Designing a minibinder for PRTRC system protein C

How can a small helical protein grip a surface that offers valine, leucine, proline and tyrosine side chains amid charged groups and exposed backbone? It must cover the greasy parts without stranding polar atoms away from water. This is the problem posed by PRTRC system protein C from Thiolapillus sp. Every structure and outcome here comes from computation, and no binding has been measured.

Target sequence, possibly one domain of the protein: MKEDTPMTTATAKPMIRTFKTGSVQLPDPDPQLSPDEVRKLYAVSYPHLASATVGEPVASGETLQYEFVPPVVKTKG

Starting binder, 89 residues: SNSSEDEFLKRFKRVLIQIVAQAKRKGNVELIQDMLKNWKENVKSPEIVKIFERIVKALMAASSESEMKKIAQENRDDLKKIMEEVMNQ

The predicted pose of the binder on its target:
Amino acid sequence: MKEDTPMTTATAKPMIRTFKTGSVQLPDPDPQLSPDEVRKLYAVSYPHLASATVGEPVASGETLQYEFVPPVVKTKG
Amino acid sequence: SNSSEDEFLKRFKRVLIQIVAQAKRKGNVELIQDMLKNWKENVKSPEIVKIFERIVKALMAASSESEMKKIAQENRDDLKKIMEEVMNQ
Repeated sequence: MKEDTPMTTATAKPMIRTFKTGSVQLPDPDPQLSPDEVRKLYAVSYPHLASATVGEPVASGETLQYEFVPPVVKTKG
Repeated sequence: SNSSEDEFLKRFKRVLIQIVAQAKRKGNVELIQDMLKNWKENVKSPEIVKIFERIVKALMAASSESEMKKIAQENRDDLKKIMEEVMNQ
């Protein structure tokens, strides 16, 4: 995978961040929050995000889009 | 006063107002309905769900963003309960 991405120049300039959960598009509430902090904040409005993970961002032009991915519920149970 | 919990509550209030205000400006009632449905499906306490619904409906009915901020201030204790319910699930 991209072990270089967090430590490399991939984010040398500010990117515009957007977030989504399923089909719902969510704006960036505060650029100073990490994506996981954004997830926790939106979890108060969308509680299924309380157990979600932050997917790898997808770059498109000047934007990075993060997806909040609910945990896989198809366990052995 | 200025604990990390108080800062999170301030950010939660701001985000909730932003979501509702954007929905009102764009006439996107579905976004609000989806938010309330998600709450009902994922929050166990019916009492807390009713509190969240009441506050969101009050924000939807507000005549201005200034009034929305006033509603959030007046309901600070209930918004804190809401935040704690979700964060402790």

At the start, the binder's first helix lies against target Pro29, Asp30, Leu33 and the helical stretch from Lys40 to Val44. Its second helix covers target Val44 to His48, with help from the fourth. All mutations are in the binder, and each mutant is compared with the incumbent, the best design so far.

1. What does p.Phe8Leu + p.Met35Arg do? It scores far below the incumbent, with no reliable pose. Binder Phe8 had covered target Lys40, Leu41 and Val44, and Met35 had rested on target Ser45 and Tyr46. A smaller side chain at 8 or a charge at 35 could be responsible.

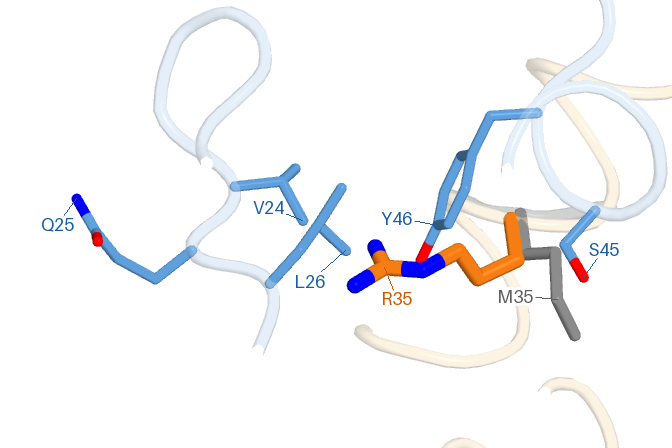
Close-up of p.Met35Arg, overlaid on the earlier pose, with target Val24, Ser45 and Tyr46; old side chains are gray, new ones orange and target residues blue. Here and below, any dashes link polar atoms that lie close in one sampled model; the description keeps to bonds found in a majority of the models.

2. How does p.Trp39Thr fare in the second helix? It comes out behind in the prediction, and its placement is uncertain. The tryptophan had hydrogen-bonded to the backbone of target Val44 and lain against Ser45 and Pro47. Threonine is short and branches next to the backbone, which may suit this helical position poorly.

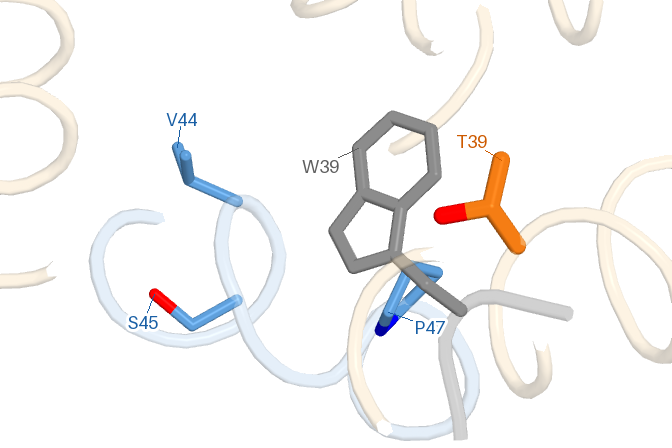
Close-up of p.Trp39Thr with target Val44, Ser45 and Pro47.

3. What follows from p.Val15Thr + p.Gln18Leu? The modelled interface improves, and this mutant becomes the incumbent. Binder position 15 keeps target Tyr42 but withdraws from Pro29 and Leu41. Where Gln18 only grazed target Pro29, Leu18 settles against Pro27. Covering a proline ring with hydrocarbon is a plausible gain, though neither mutation is tested alone.

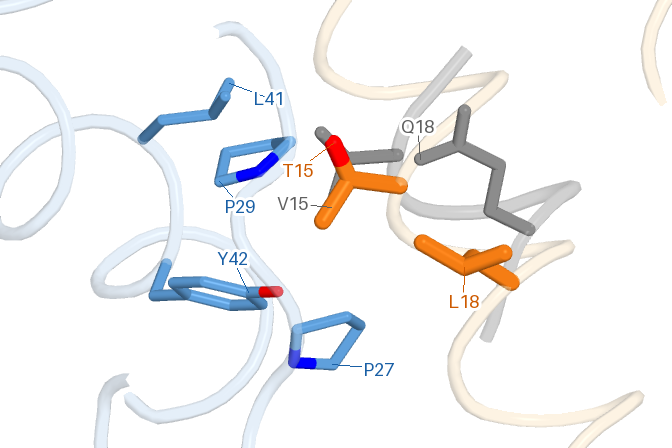
Close-up of p.Val15Thr + p.Gln18Leu with target Pro27, Pro29, Leu41 and Tyr42.

4. What happens with p.Phe8Tyr + p.Leu18Phe? The mutant is much less likely to bind, by the model. Binder Tyr8 hydrogen-bonds to the backbone of target Lys40 and Leu41 but loses Val44, while Phe18 still meets Pro27. The new polar bonding may not repay the lost nonpolar cover, or the ring at 18 may fit badly.

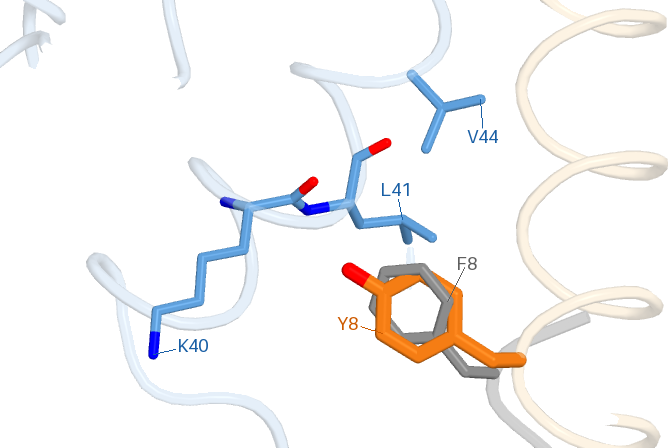
Close-up of p.Phe8Tyr with target Lys40, Leu41 and Val44.

5. What is the effect of p.Phe52His in the third helix? It scores above the incumbent and replaces it. Phe52 only brushed target Val44 and Ser45, and histidine makes no lasting contact. Binder Asn38 gains target Pro47, while Arg11 loses its salt bridge to target Asp30 and Asn42 leaves target His48. These shifts do not explain the gain.

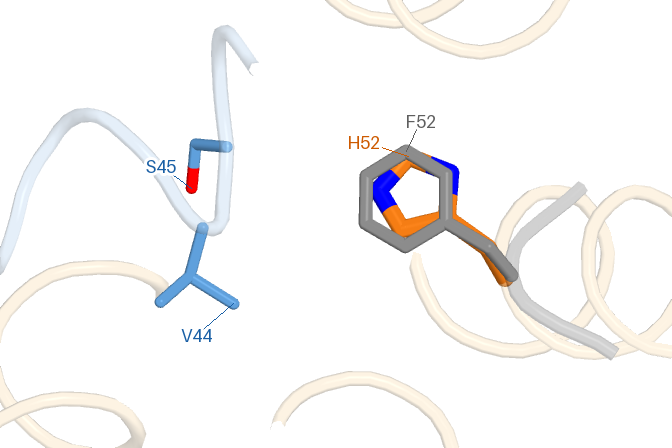
Close-up of p.Phe52His with target Val44 and Ser45.

6. Where does p.Asp34Leu + p.Trp39Asn land? It is about level in the prediction, so the incumbent stays. Binder Leu34 adds target Tyr46 to its Val24 contact. Asn39 keeps target Pro47 and hydrogen-bonds to the backbone of Ser45 instead of Val44, and binder Glu30 reaches target Ser23 and Val24. In this company, position 39 manages without a ring.

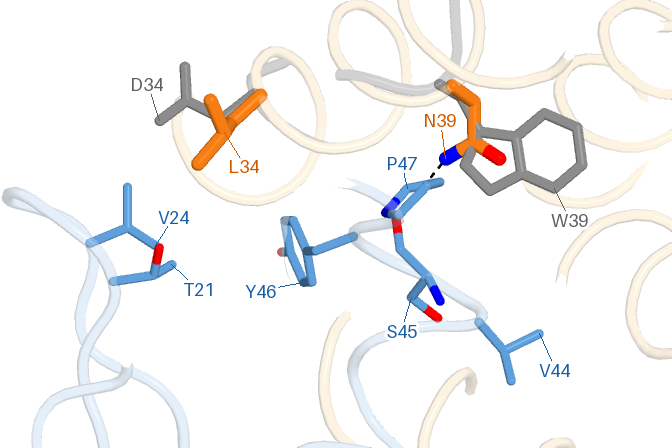
Close-up of p.Asp34Leu + p.Trp39Asn with target Val24 and Val44 to Pro47.

7. What comes of p.Thr15Leu + p.Leu18Tyr + p.Asn42Tyr + p.Met83Tyr? The modelled interface deteriorates sharply. Binder positions 15 and 18 both lose target Pro29, although Leu15 gains Leu41. Binder Tyr42 adds target His48, and position 83 still only skims Val44. Phe8 also loses target Val44, suggesting that the added bulk displaces the first helix.

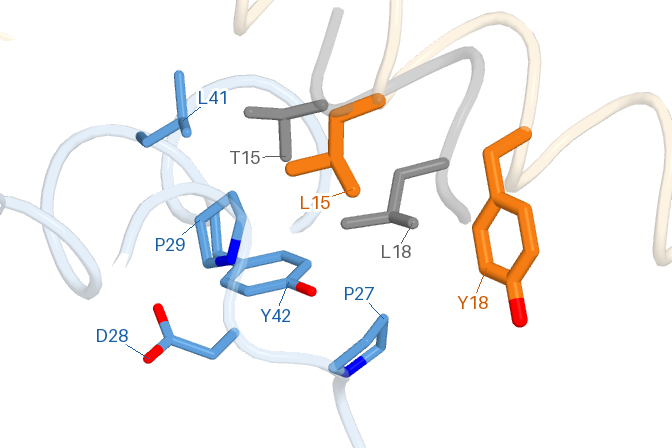
Close-up of p.Thr15Leu + p.Leu18Tyr with target Pro27, Pro29, Leu41 and Tyr42.

8. How does the first helix respond to p.Phe12Arg + p.Leu18Ile? The mutant falls far behind in the prediction, without a dependable pose. Binder Phe12 had covered target Val44, and Leu18 had spanned Pro27 and Pro29. A charge against valine is likely to be costly, though isoleucine's different branching may contribute.

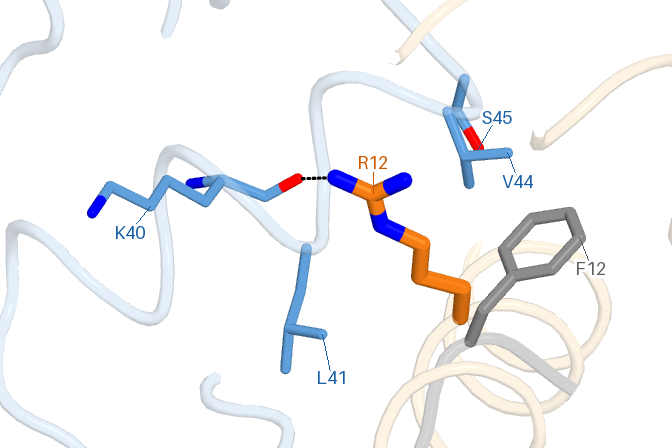
Close-up of p.Phe12Arg with target Lys40, Leu41, Val44 and Ser45.

9. What does p.Leu31Tyr + p.Val86Lys bring? It is predicted to impair binding severely. Binder position 31 exchanges its backbone hydrogen bond to target Tyr46 for contact with Gln25. Lys86 keeps target Val44 but trades Pro47 for Ala43, placing a charged residue by nonpolar surface. Either change could outweigh the restored salt bridge from binder Arg11 to target Asp30.

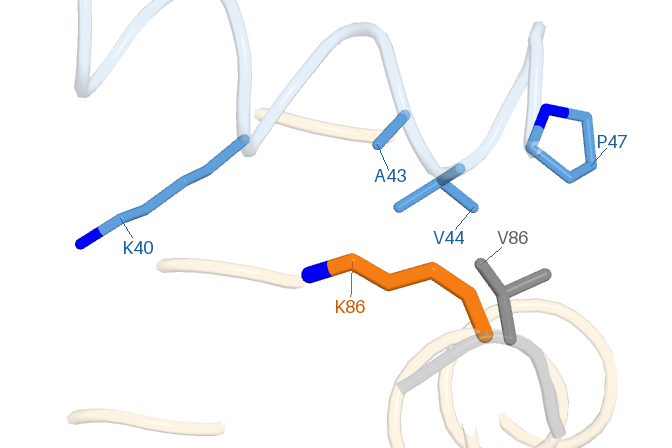
Close-up of p.Val86Lys with target Lys40, Ala43, Val44 and Pro47.

10. How does p.Arg11Gln + p.Gln22Phe + p.Met35Leu + p.Trp39Tyr compare? It scores below the incumbent. Binder Gln11 keeps target Leu33 and Leu41, and Phe22 keeps Pro27. Leu35 loses target Ser45, while Tyr39 gives up Pro47 and the backbone bond to Val44. Thinner coverage by the second helix may be the cause.

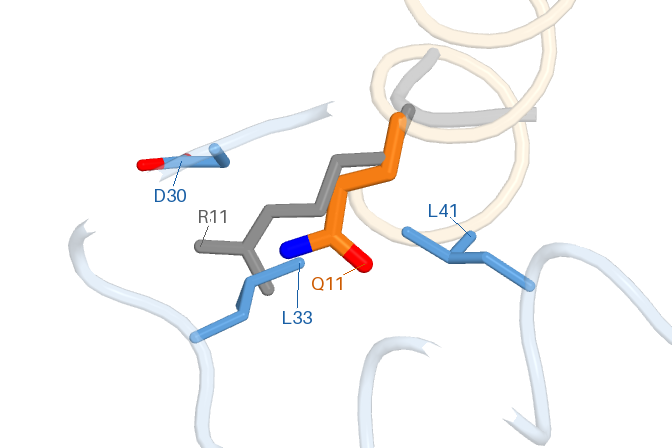
Close-up of p.Arg11Gln with target Asp30, Leu33 and Leu41.

11. What about p.Trp39Phe + p.Asn42Asp + p.His52Phe + p.Ile82Val? This mutant is more likely to bind, by the model, and becomes the incumbent. Binder Phe39 and Asp42 both rest on target Pro47, the restored Phe52 meets Ser45, and Val82 stays peripheral. Binder Thr15 regains target Leu41. No single mutation earns the credit, but the tryptophan's hydrogen bond appears dispensable.

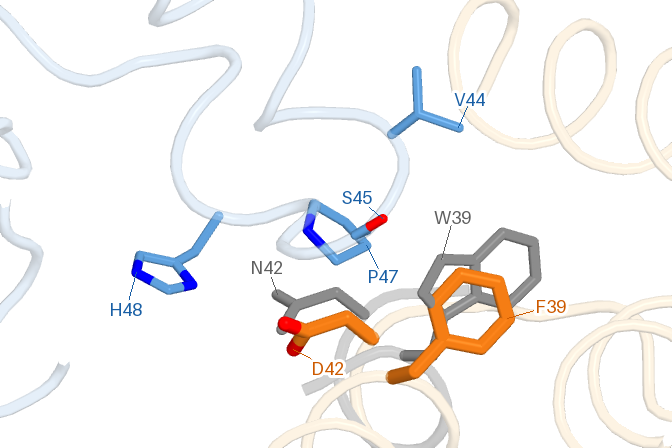
Close-up of p.Trp39Phe + p.Asn42Asp with target Val44, Ser45, Pro47 and His48.

12. What does p.Phe39Ile do on its own? It scores far below the incumbent. Isoleucine keeps target Pro47 and adds Ser45, while binder Thr15 loses target Leu41. The contacts hardly explain so large a drop. Like threonine, isoleucine branches next to the backbone, so shape may matter more here than greasiness.

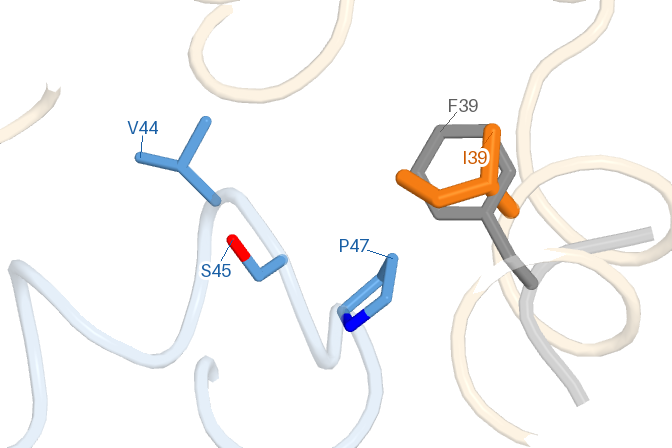
Close-up of p.Phe39Ile with target Val44, Ser45 and Pro47.

13. What results from p.Arg11Leu + p.Ile19Val + p.Leu31Val + p.Met35Ile? The modelled interface is about as good as before, and the incumbent stays. Binder Leu11 keeps target Leu41 but loses Leu33, and Val19 adds Pro27 to Tyr42. Val31 and Ile35 retain target Val24 and Tyr46, respectively, and binder Asp34 gains a hydrogen bond to Tyr46. Gains and losses may cancel.

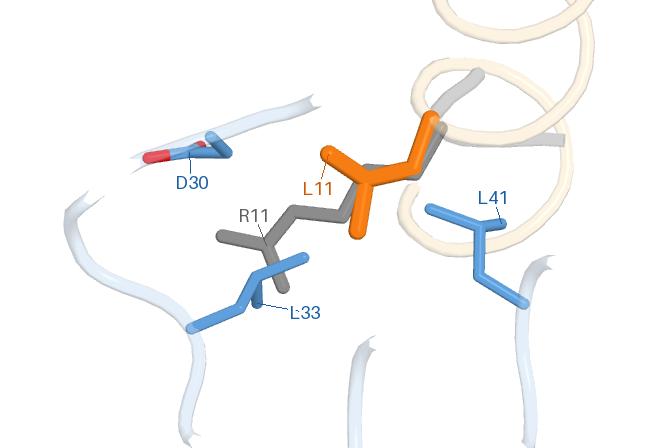
Close-up of p.Arg11Leu with target Asp30, Leu33 and Leu41.

14. How does p.Arg14His + p.Lys80Met perform? It comes out ahead in the prediction and takes over as incumbent. Binder Arg14 had only loose contact with target Pro29 and Asp30, whereas the compact histidine sits against Pro29 and hydrogen-bonds to its backbone. That is the likelier explanation, although Met80, away from the target, could help indirectly.

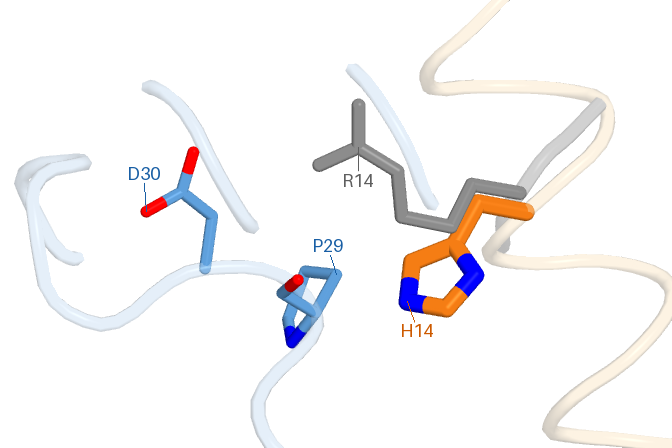
Close-up of p.Arg14His with target Pro29 and Asp30.

15. Does p.Lys44Arg + p.Glu84Arg alter the picture? The mutant scores about the same and is not kept. Neither binder position, in a loop and the fourth helix respectively, touches the target steadily before or after, which probably explains why even a charge reversal is tolerated.

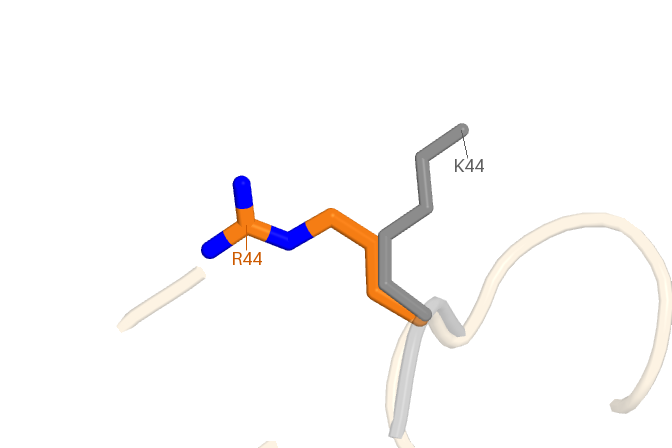
Close-up of p.Lys44Arg, with no target residue near enough to draw.

16. Where does p.Glu41Arg + p.Ala58Met stand? It draws roughly level in the prediction, leaving the incumbent in place. Binder Arg41 newly grazes target His48, and position 58 remains out of contact. Such a glancing touch seems to add little.

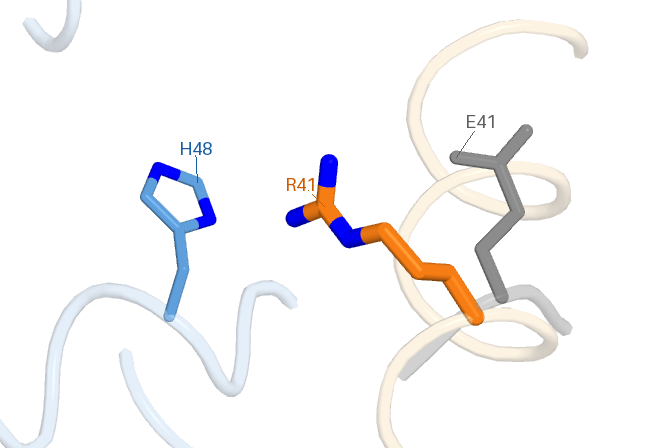
Close-up of p.Glu41Arg with target His48.

17. What is the outcome of p.Thr15Val + p.Phe39Ile + p.Glu65Val + p.Ser66Ala? The mutant is far less likely to bind, by the model, and has no trustworthy pose. Binder Thr15 had met target Pro29, Leu41 and Tyr42, and Phe39 had covered Pro47; positions 65 and 66 had no steady contact. Ile39 already caused a large drop alone, so this says little about Val15.

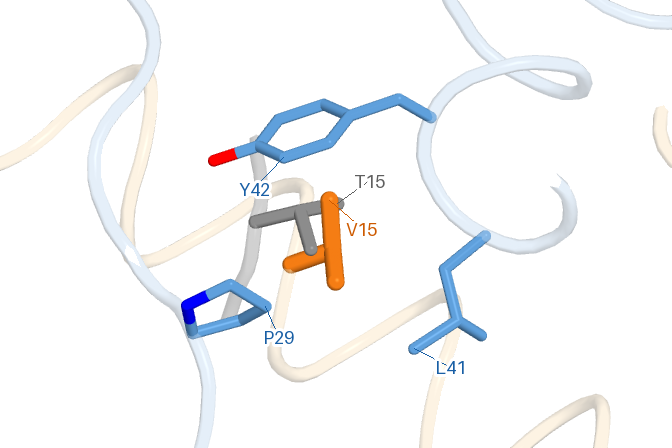
Close-up of p.Thr15Val with target Pro29, Leu41 and Tyr42.

18. What does p.Leu59Met do in the third helix? Predicted binding is essentially unchanged, and the incumbent stays. Neither side chain holds a contact with the target, and one nonpolar residue presumably substitutes for the other.

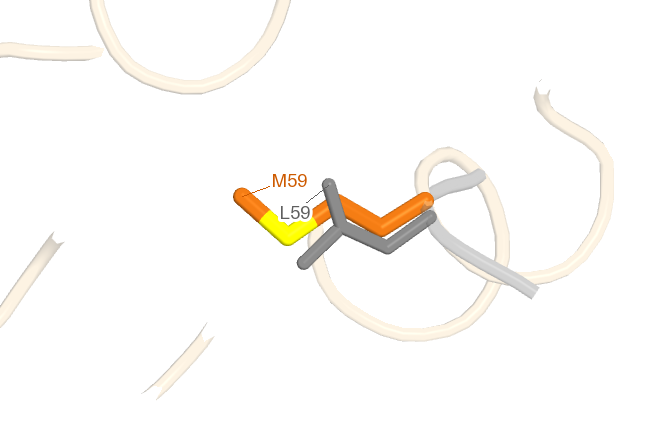
Close-up of p.Leu59Met, with no target residue near enough to draw.

The best design is mutant 14, which scores far above the start and has a confidently predicted interface. It carries p.Arg14His + p.Val15Thr + p.Gln18Leu + p.Trp39Phe + p.Asn42Asp + p.Lys80Met + p.Ile82Val.

Final sequence: SNSSEDEFLKRFKHTLILIVAQAKRKGNVELIQDMLKNFKEDVKSPEIVKIFERIVKALMAASSESEMKKIAQENRDDLMKVMEEVMNQ

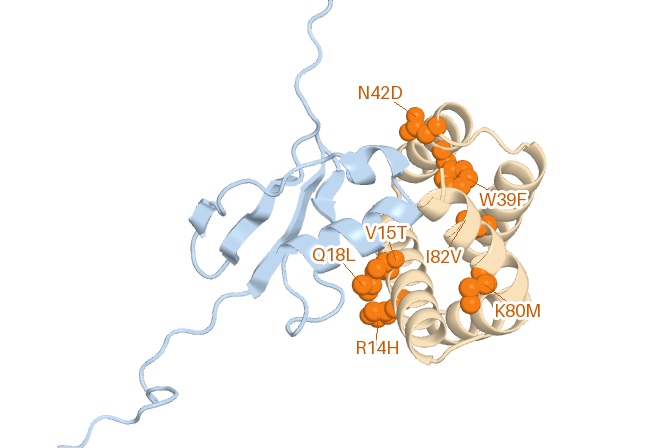
The final complex, with the target pale blue, the binder pale orange and side chains that differ from the start as orange spheres.

What does this target want from a binder? The predictions favor nonpolar cover for target Leu41, Val44 and Pro47, supplied by binder Phe8, Phe12, Phe39, Met83 and Val86. Along target Pro27, Pro29 and Tyr42, they favor modest side chains: Leu18, small Thr15, and His14, which also bonds to the backbone. Binder Ile19 and Met35 cover target Tyr46. At the edge, binder Arg11 pairs with target Asp30, though that salt bridge does not track the outcomes.

The clearest warning is against isoleucine or threonine at binder position 39. Mutants with positive charges at 12, 35 or 86, aromatic rings at 18, or replacements for Phe8 also fare badly in the predictions, but each carries other mutations, so those cautions are less certain.